Student: The target is an ArsR family transcriptional regulator from Pseudomonas: MPLDLDEIIKALSHPVRRDILHWLKDPAVEFPDQYHSTEHGVCAGQIDQRCGLSQSTVSAHLATLQRAGLVSSQKIGQWHFFQRNEATIQAFLTQMSEEL

The starting antibody Fv, numbered sequentially along each chain, is: VH: QVQLVQSGGEVKKPGASVKVSCKASGYDDDEYVISWVRQAPGQGLEWMGWIGLDDGQANYEQKFQGRVTMTTDTSTGTAYMELRSLTSDDTAVYYCAREGHFDPGGGGGGYLDVWGQGTTVTVSS VL: DIQLTQSPDSLAVSLGERATINCKSSQSHYRGGFGNGMRAWYQQKPGQPPKLLIYWADKLASGVPDRFSGSGSGTDFTLTISSLQAEDVAVYYCQQEYDFVFTFGGGTKVDIK

Modelled complex:
């Protein structure tokens, strides 16, 4: 599946979105207060709390990351869990390494 | 005011199936989760599983895996629970119940805040 | 698989006296963020569906009198009725959620002595 490089670069241009991606690298360490296991990802409310921003602002950031394919989400019951999309991230890094 | 209204009681023979409906009314949030809980005469509460009204995602208790199917009609806000291969041990009142939704800091769920009136299913030969 | 053990099975308490019901989980489910975990208490009167009393271990449900309270940590949690009223005669159930699965206790019947 071809990468949308422009969408990814736009998503990475905001420091909050880079922080979110960084924190999701080690969710058990970065979100120790989450009730459910972090193996499903990190729930949106934990990300809101860590950012210190409004729920609507963080939701917009997560939507931007998701449109770029950098995160994925899964819904289990009422809970929305977010994870890094490692395949997309790795493909992006490889392509940048080759082109720059 | 959210209400859960269930279909009427049923009498079934062993080996048959039963399908109970649960309609949510007075509330237009279609993202919530409905649990099914049964209670045999003189016994305690037994959780059977839940289903999401918006996406039809179901999670079944292991004991019922393979015998239960939960479905939804998102256009009407109705959840269904079908239990197959009935025996006399399945005689019970079947409740639907809404999982509570509360999201400060991403918390929510884990409890059943609104209950239907119950549907009595009697399995007798 | 999680088991919830309620004690006692039945309890007789004089009007105005304190009633205490215990619930013990076979495993601790505490992970930070939600205090004492996803625990609830329900009241059920004959011929009626259960009614939520307490959620998230110690939060009082809307419309429930403040004589009801929940507490506990780890594997042990309790429901307390500080001053039993006649309308509190019922069966009480504890419940826990873990990994998206719900478990109920066996129930405790409360009567007036």
């Amino acid at each position: 599946m071809p990468l949308d490089l422009d969408e990814i670069i736009k998503a990475l241009s905001h420091p909050v979105r880079r922080d979110i991606l960084h924190w999701l690298k080690d969710p058990a360490v970065e979100f120790p207060d989450q009730y459910h296991s972090t193996e499903h990802g990190v729930c949106a409310g934990q990300i809101d709390q860590r950012c210190g921003l409004s729920q609507s602002t963080v939701s917009a950031h997560l939507a931007t990351l998701q449109r770029a394919g950098l995160v994925s989400s899964q819904k289990i019951g009422q809970w929305h869990f977010f994870q890094r999309n490692e395949a997309t991230i790795q493909a992006f890094l490889t392509q940048m390494s080759e082109e720059l | 005011q959210v209400q859960l209204v269930q279909s009427g009681g049923e009498v079934k023979k062993p080996g048959a199936s039963v399908k109970v409906s649960c309609k949510a009314s007075g509330y237009d949030d279609d993202e919530y989760v409905i649990s099914w809980v049964r209670q045999a005469p003189g016994q305690g509460l037994e959780w059977m599983g839940w289903i999401g009204l918006d996406d039809g995602q179901a999670n079944y208790e292991q004991k019922f895996q393979g015998r239960v199917t939960m479905t939804t009609d998102t256009s009407t806000g109705t959840a269904y629970m079908e239990l197959r291969s009935l025996t006399s041990d399945d005689t019970a009142v079947y409740y639907c119940a809404r999982e509570g939704h509360f999201d400060p800091g991403g918390g929510g769920g884990g409890y059943l805040d609104v209950w239907g009136q119950g549907t009595t299913v009697t399995v007798s030969s | 698989d999680i088991q919830l053990t309620q004690s006692p099975d039945s309890l007789a308490v004089s009007l105005g006296e304190r009633a205490t019901i215990n619930c013990k989980s076979s495993q601790s489910h505490y992970r930070g963020g939600f205090g004492n975990g996803m625990r609830a208490w329900y009241q059920q009167k004959p011929g009626q569906p259960p009614k939520l009393l307490i959620y998230w271990a110690d939060k009082l449900a809307s419309g429930v009198p403040d004589r009801f309270s929940g507490s506990g940590s780890g594997t042990d949690f309790t429901l307390t009725i500080s001053s039993l009223q006649a309308e509190d005669v019922a069966v009480y159930y504890c419940q826990q959620e873990y990994d998206f699965v719900f478990t109920f206790g066996g129930g405790t019947k409360v009567d007036i002595k």

How does it sit?

Tutor: Heavy Val33 and Trp50 cover the target's Ile76 to Gln78 stretch, while heavy Asp54 and Asp55 form salt bridges with its Lys75. The light chain meets the loop around target Tyr35, and light Phe100 rests against target His36, Ile76 and Phe81. All structures and binding effects here are computed, not measured, and may be mistaken.

Student: What happens with heavy D55N/G109L and light F100I?

Tutor: The predicted effect is strongly negative. No reliable pose emerges, so the new contacts are unknown. Removing a charge beside target Lys75, shrinking light Phe100 or enlarging heavy Gly109 could each contribute.

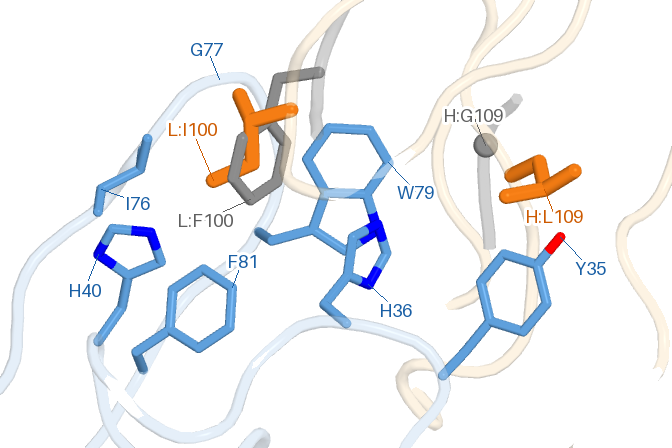
Light F100I and heavy G109L near target Tyr35, His36, Ile76 and Trp79, with old side chains gray, new ones orange and target residues blue. The close-ups each come from a single predicted structure, whose polar contacts are dashed; the text goes by what most predictions agree on, which may be fewer bonds.

Student: And heavy P104R/G109P with light F34K?

Tutor: This trial outperforms the start in silico. In CDR-H3, heavy Pro104 has no lasting contact, whereas arginine reaches a target helical patch, forming a salt bridge with Asp48 and hydrogen bonds to Ser59 and the Gln55 backbone. Heavy Pro109 settles against target Gln78 and Trp79, while light Lys34 gives up phenylalanine's contact with target Tyr35. The long, charged arginine seems the likeliest contributor, though it is not isolated. All three replacements enter the incumbent, our best design so far.

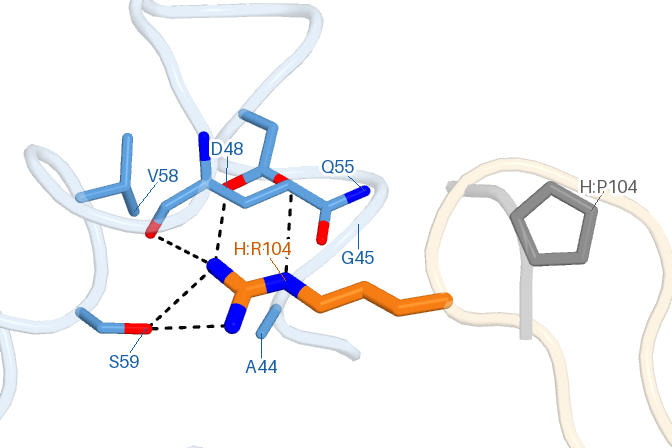
Heavy P104R with target Asp48, Gln55 and Ser59, the old binder overlaid on the new pose.

Student: What about heavy E99L with light R31N/M38S?

Tutor: It ties with the incumbent in silico, so the incumbent stays. Heavy Leu99 packs against target Gln78 and Trp79, where glutamate only grazes Gln78. But light Asn31 leaves target Tyr35, light Ser38 leaves target Trp79, and the pose shifts, costing heavy Gln57 its hydrogen bonds. Gains and losses may cancel.

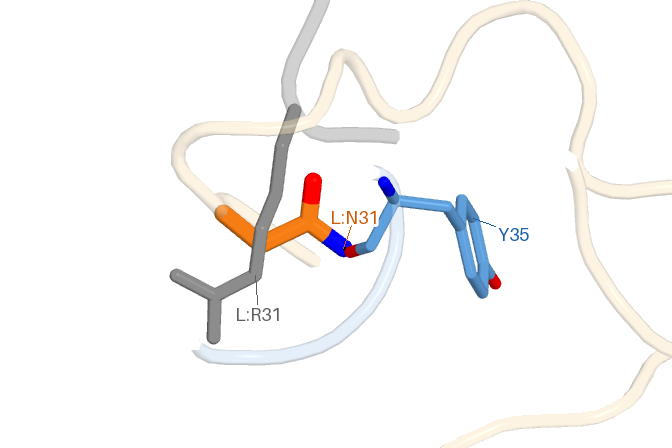
Light R31N with target Tyr35, the old binder overlaid on the new pose.

Student: How does heavy Q57W/G108F with light H29L fare?

Tutor: It is predicted to destabilize the complex. In CDR-H2, heavy Gln57 hydrogen-bonds to the backbone of target Lys75 and Gly77; tryptophan merely leans on target Ile76. Heavy Phe108 and light Leu29 add little. Exposed backbone may prefer a polar partner, although CDR-H3 contacts also rearrange.

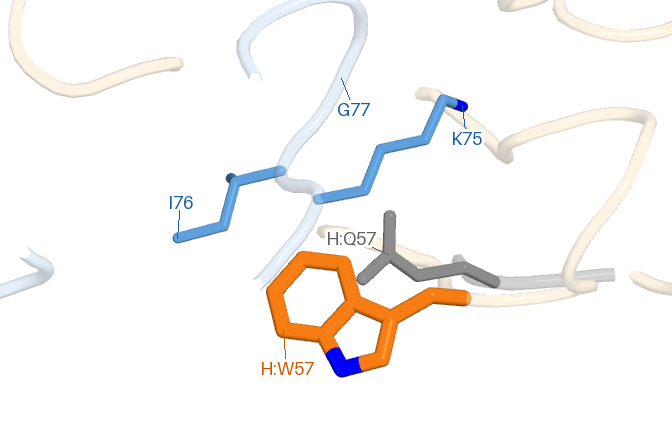
Heavy Q57W beside target Lys75, Ile76 and Gly77.

Student: What does heavy G105F do alone?

Tutor: The predicted effect is neutral. Unlike the glycine, heavy Phe105 packs against target Gly45 and bonds through its backbone to target Gln46. However, heavy Pro109 and light Met38 lose target Trp79, perhaps offsetting that gain.

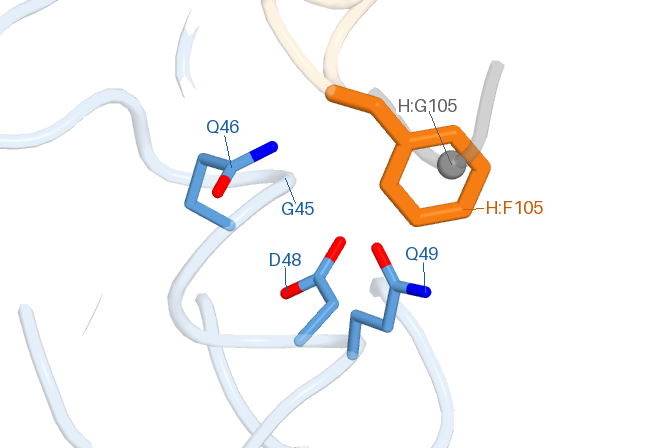
Heavy G105F near target Gly45 and Gln46, the old binder overlaid on the new pose.

Student: And heavy D54L/E99L/F102L?

Tutor: Predicted stability is essentially unchanged. Heavy Leu54 forfeits a salt bridge to target Lys75. Heavy Leu99 and Leu102 both cover target Gln78 and Trp79, though position 102 loses its backbone hydrogen bond. That salt bridge may be dispensable, or the added packing may compensate.

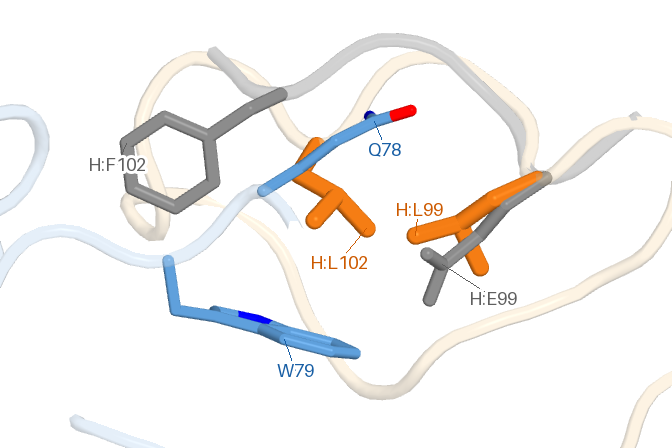
Heavy F102L/E99L with target Gln78 and Trp79, the old binder overlaid on the new pose.

Student: What about heavy F102M/R104Y with light F100W?

Tutor: It underperforms in silico. Heavy Tyr104 hydrogen-bonds to target Asp48 but lacks arginine's salt bridge and its bond to target Ser59. Heavy Met102 keeps its packing but loses a backbone bond, and light Trp100 gains a bond to target His36 while losing Trp79. The missing positive charge is a plausible cause.

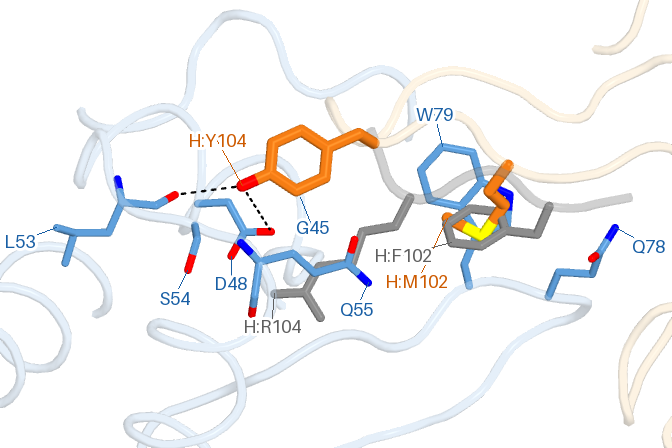
Heavy R104Y/F102M with target Asp48, Gln55, Gln78 and Trp79.

Student: How about heavy D55Q with light R31H/M38F?

Tutor: The predicted effect is negative. Heavy Gln55, being neutral, loses the salt bridge to target Lys75, and light His31 drops arginine's contact with target Tyr35. Light Phe38 adds packing on target His36, apparently without making up the difference.

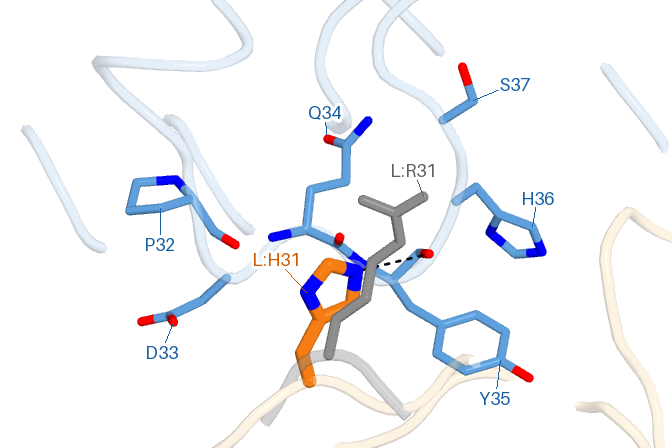
Light R31H beside the target loop from Pro32 to Ser37.

Student: What if light R31N is the only replacement?

Tutor: It performs level with the incumbent in silico. The shorter asparagine leaves target Tyr35, while light Tyr30 picks up target His36 and Ser37. Light Arg31 therefore seems nonessential.

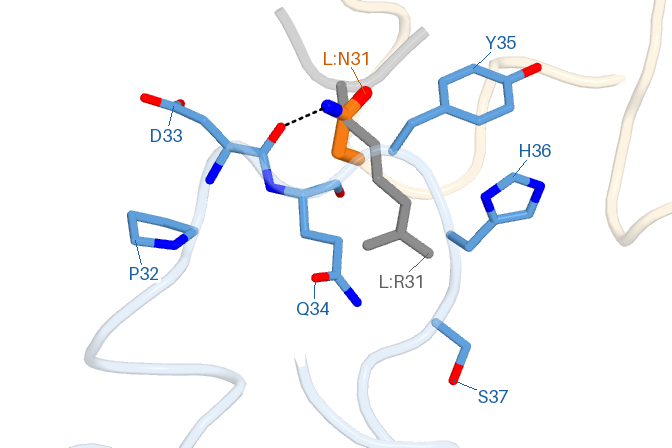
Light R31N near target Asp33, Gln34 and Tyr35.

Student: And light M38S by itself?

Tutor: It is predicted to stabilize the complex, and joins the incumbent. In CDR-L1, methionine lies against target Tyr35 and Trp79, whereas serine only brushes Tyr35. Heavy Pro109 now packs on that tyrosine and heavy Gly106 bonds to target Gln46, though heavy Phe102 loses packing. A smaller side chain may let CDR-H3 settle, but the contacts do not clearly explain the gain.

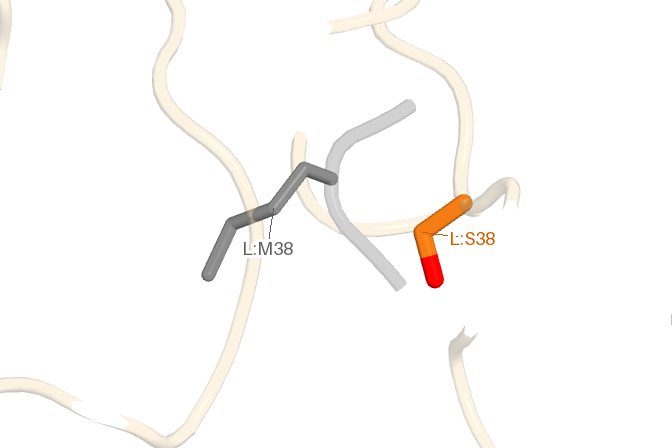
Light M38S, the old binder overlaid on the new pose, with no target residue close enough to draw.

Student: How does heavy G105F behave on this incumbent?

Tutor: Here the predicted effect is negative. The ring only skims target Gly45 and Gln49, while heavy Arg104 loses target Ala44 and heavy Gly106 loses its bond to target Gln46. A replacement tolerated alongside light Met38 seems to fit less well once the loop has resettled.

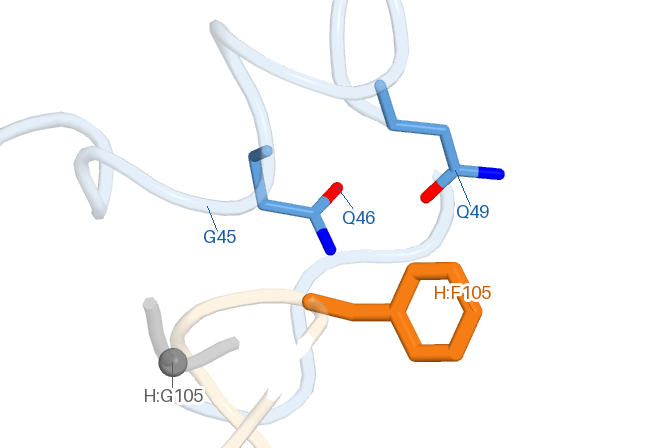
Heavy G105F near target Gly45, Gln46 and Gln49, the old binder overlaid on the new pose.

Student: What about heavy R104M/G106I with light F100D?

Tutor: It is predicted to destabilize the complex severely, and no dependable pose remains. Methionine cannot form a salt bridge with target Asp48, isoleucine restricts a backbone that bonds to target Tyr35 and Gln46, and aspartate puts charge into a largely aromatic pocket. Any of these could be responsible.

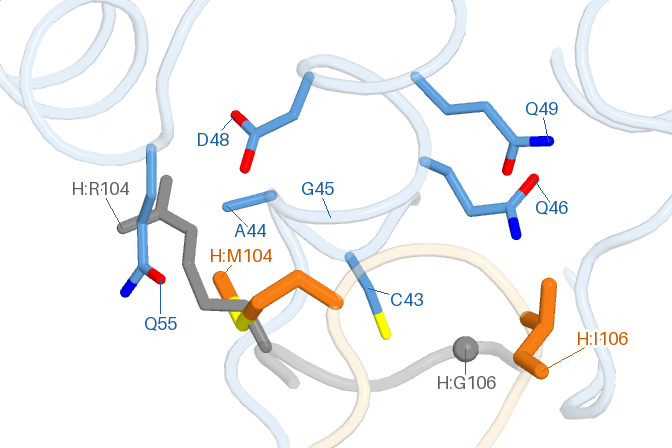
Heavy R104M/G106I near target Ala44, Gln46, Asp48 and Gln55.

Student: What does heavy G107Y do?

Tutor: It underperforms the incumbent in silico. Glycine lightly touches target Tyr35 and Gln46, but tyrosine finds no lasting partner. The pose shifts, breaking heavy Arg104's salt bridge with target Asp48 and heavy Glu99's bond to target Gln78. In this setting, the ring seems to displace useful contacts.

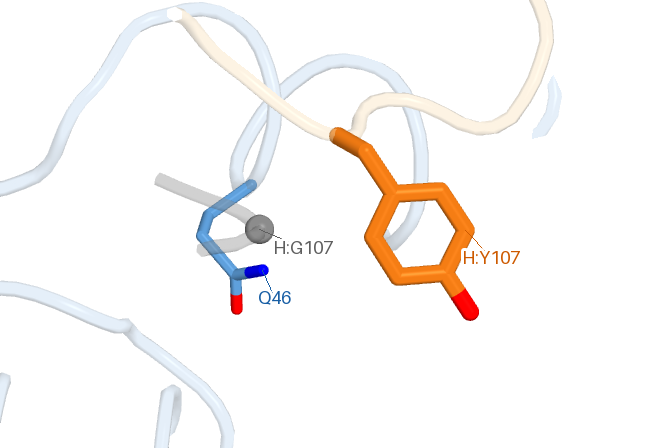
Heavy G107Y near target Gln46.

Student: And heavy G110D?

Tutor: The predicted effect is negligible. Aspartate hydrogen-bonds to target Gln78 and Trp79, which glycine cannot do with a side chain. Yet light Phe100 loses target Trp79 and heavy Gly106 loses target Gln46, so this looks like an even trade.

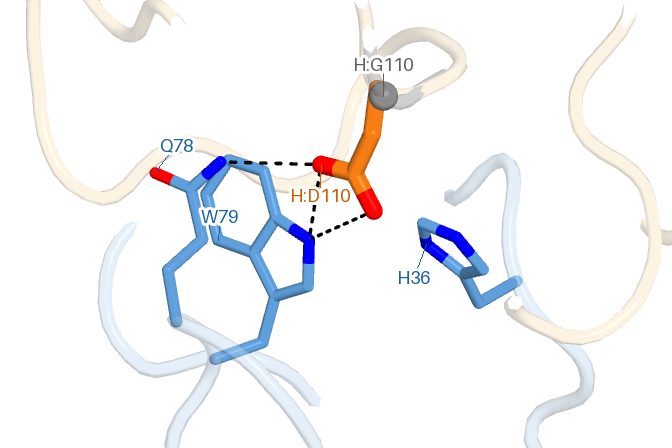
Heavy G110D with target His36, Gln78 and Trp79.

Student: How does heavy G100N/D103M with light S38A fare?

Tutor: It underperforms by a wide margin in silico. Heavy Asn100 loses glycine's backbone bond to target Gln78, heavy Met103 gains packing on target Gly45 and Gln49, and light Ala38 stays marginal, like serine. Heavy Arg104 and Gly106 each lose a contact. CDR-H3 may be distorted, but these changes hardly account for so large a drop.

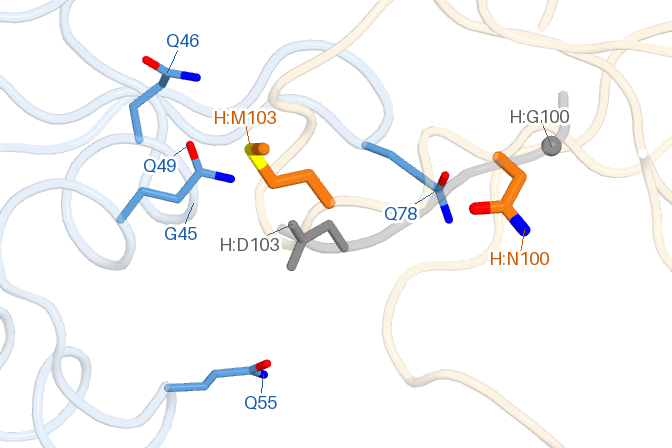
Heavy D103M/G100N near target Gly45, Gln49 and Gln78.

Student: What about heavy G107Y with light D58S/D99E?

Tutor: The predicted effect is positive, and all three enter the incumbent. Heavy Tyr107 now lies against target Asp33 and Gln46. In CDR-L3, light Asp99 only grazes target His40, while the longer glutamate hydrogen-bonds to it and to the target Ser37 backbone. Light position 58 has no lasting contact either way. Since the tyrosine alone is unfavorable, the light replacements evidently matter, perhaps by holding a pose that accommodates the ring.

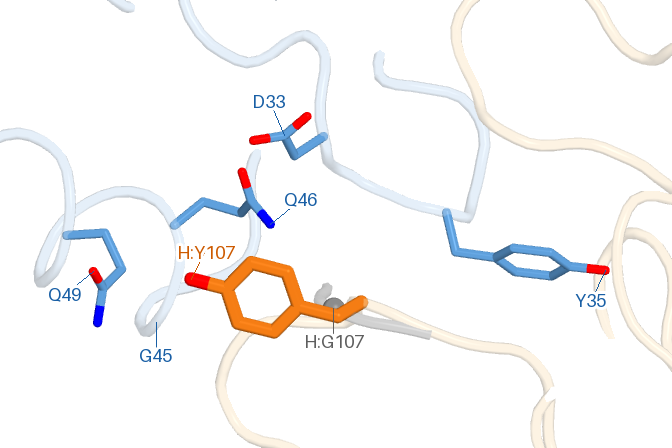
Heavy G107Y with target Asp33, Tyr35 and Gln46.

Student: And heavy F102Y/P109W with light F100Y?

Tutor: This trial is predicted to destabilize the complex greatly. Heavy Tyr102 adds target Trp79 to its contacts, and heavy Trp109 meets target Tyr35 as proline does. However, light Tyr100 and Glu99 both lose target His40, and heavy Asp103 loses its backbone bond to target Trp79. Crowding is possible, though the contacts explain the size of the drop poorly.

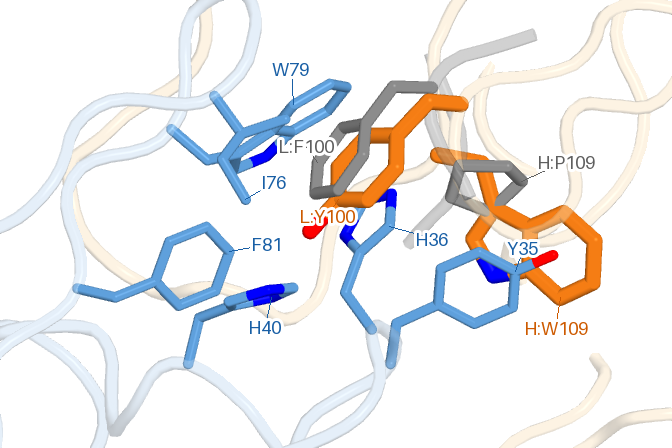
Light F100Y and heavy P109W near target Tyr35, His40, Trp79 and Phe81.

Student: Which design comes out best overall?

Tutor: The incumbent carrying heavy P104R/G107Y/G109P and light F34K/M38S/D58S/D99E, which far outperforms the start in silico and has a confidently modelled interface: VH: QVQLVQSGGEVKKPGASVKVSCKASGYDDDEYVISWVRQAPGQGLEWMGWIGLDDGQANYEQKFQGRVTMTTDTSTGTAYMELRSLTSDDTAVYYCAREGHFDRGGYGPGYLDVWGQGTTVTVSS VL: DIQLTQSPDSLAVSLGERATINCKSSQSHYRGGKGNGSRAWYQQKPGQPPKLLIYWASKLASGVPDRFSGSGSGTDFTLTISSLQAEDVAVYYCQQEYEFVFTFGGGTKVDIK

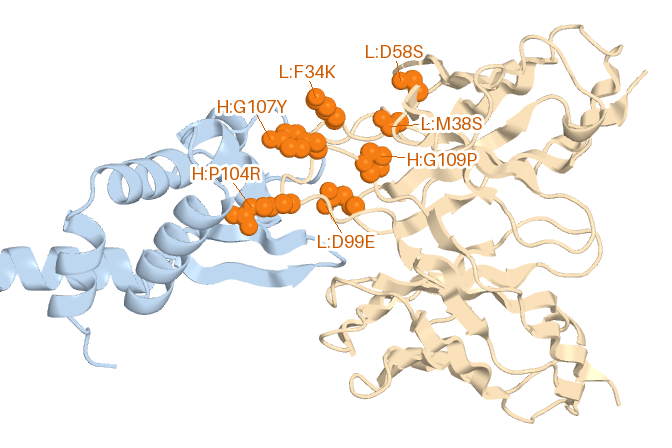
The whole final complex, with the target pale blue, the binder pale orange and side chains that differ from the start as orange spheres.

Student: So what does this target want from a binder?

Tutor: The predictions favor arginine at heavy 104, facing target Asp48 and Ser59, and phenylalanine at light 100, among target His36, His40, Ile76, Trp79 and Phe81. They also favor aspartate at heavy 55 for target Lys75, and glutamine at heavy 57 for the nearby backbone. Every trial replacing one of these four underperforms, though always with other replacements present.

A small serine at light 38 is favored on its own, while tyrosine at heavy 107 is favored only together with light Glu99, which reaches target His40, and light Ser58. The predictions argue for keeping glycine at heavy 105 and 106, whose backbones bond to the target, and against adding bulk or hydrophobic packing at the expense of existing salt bridges and hydrogen bonds.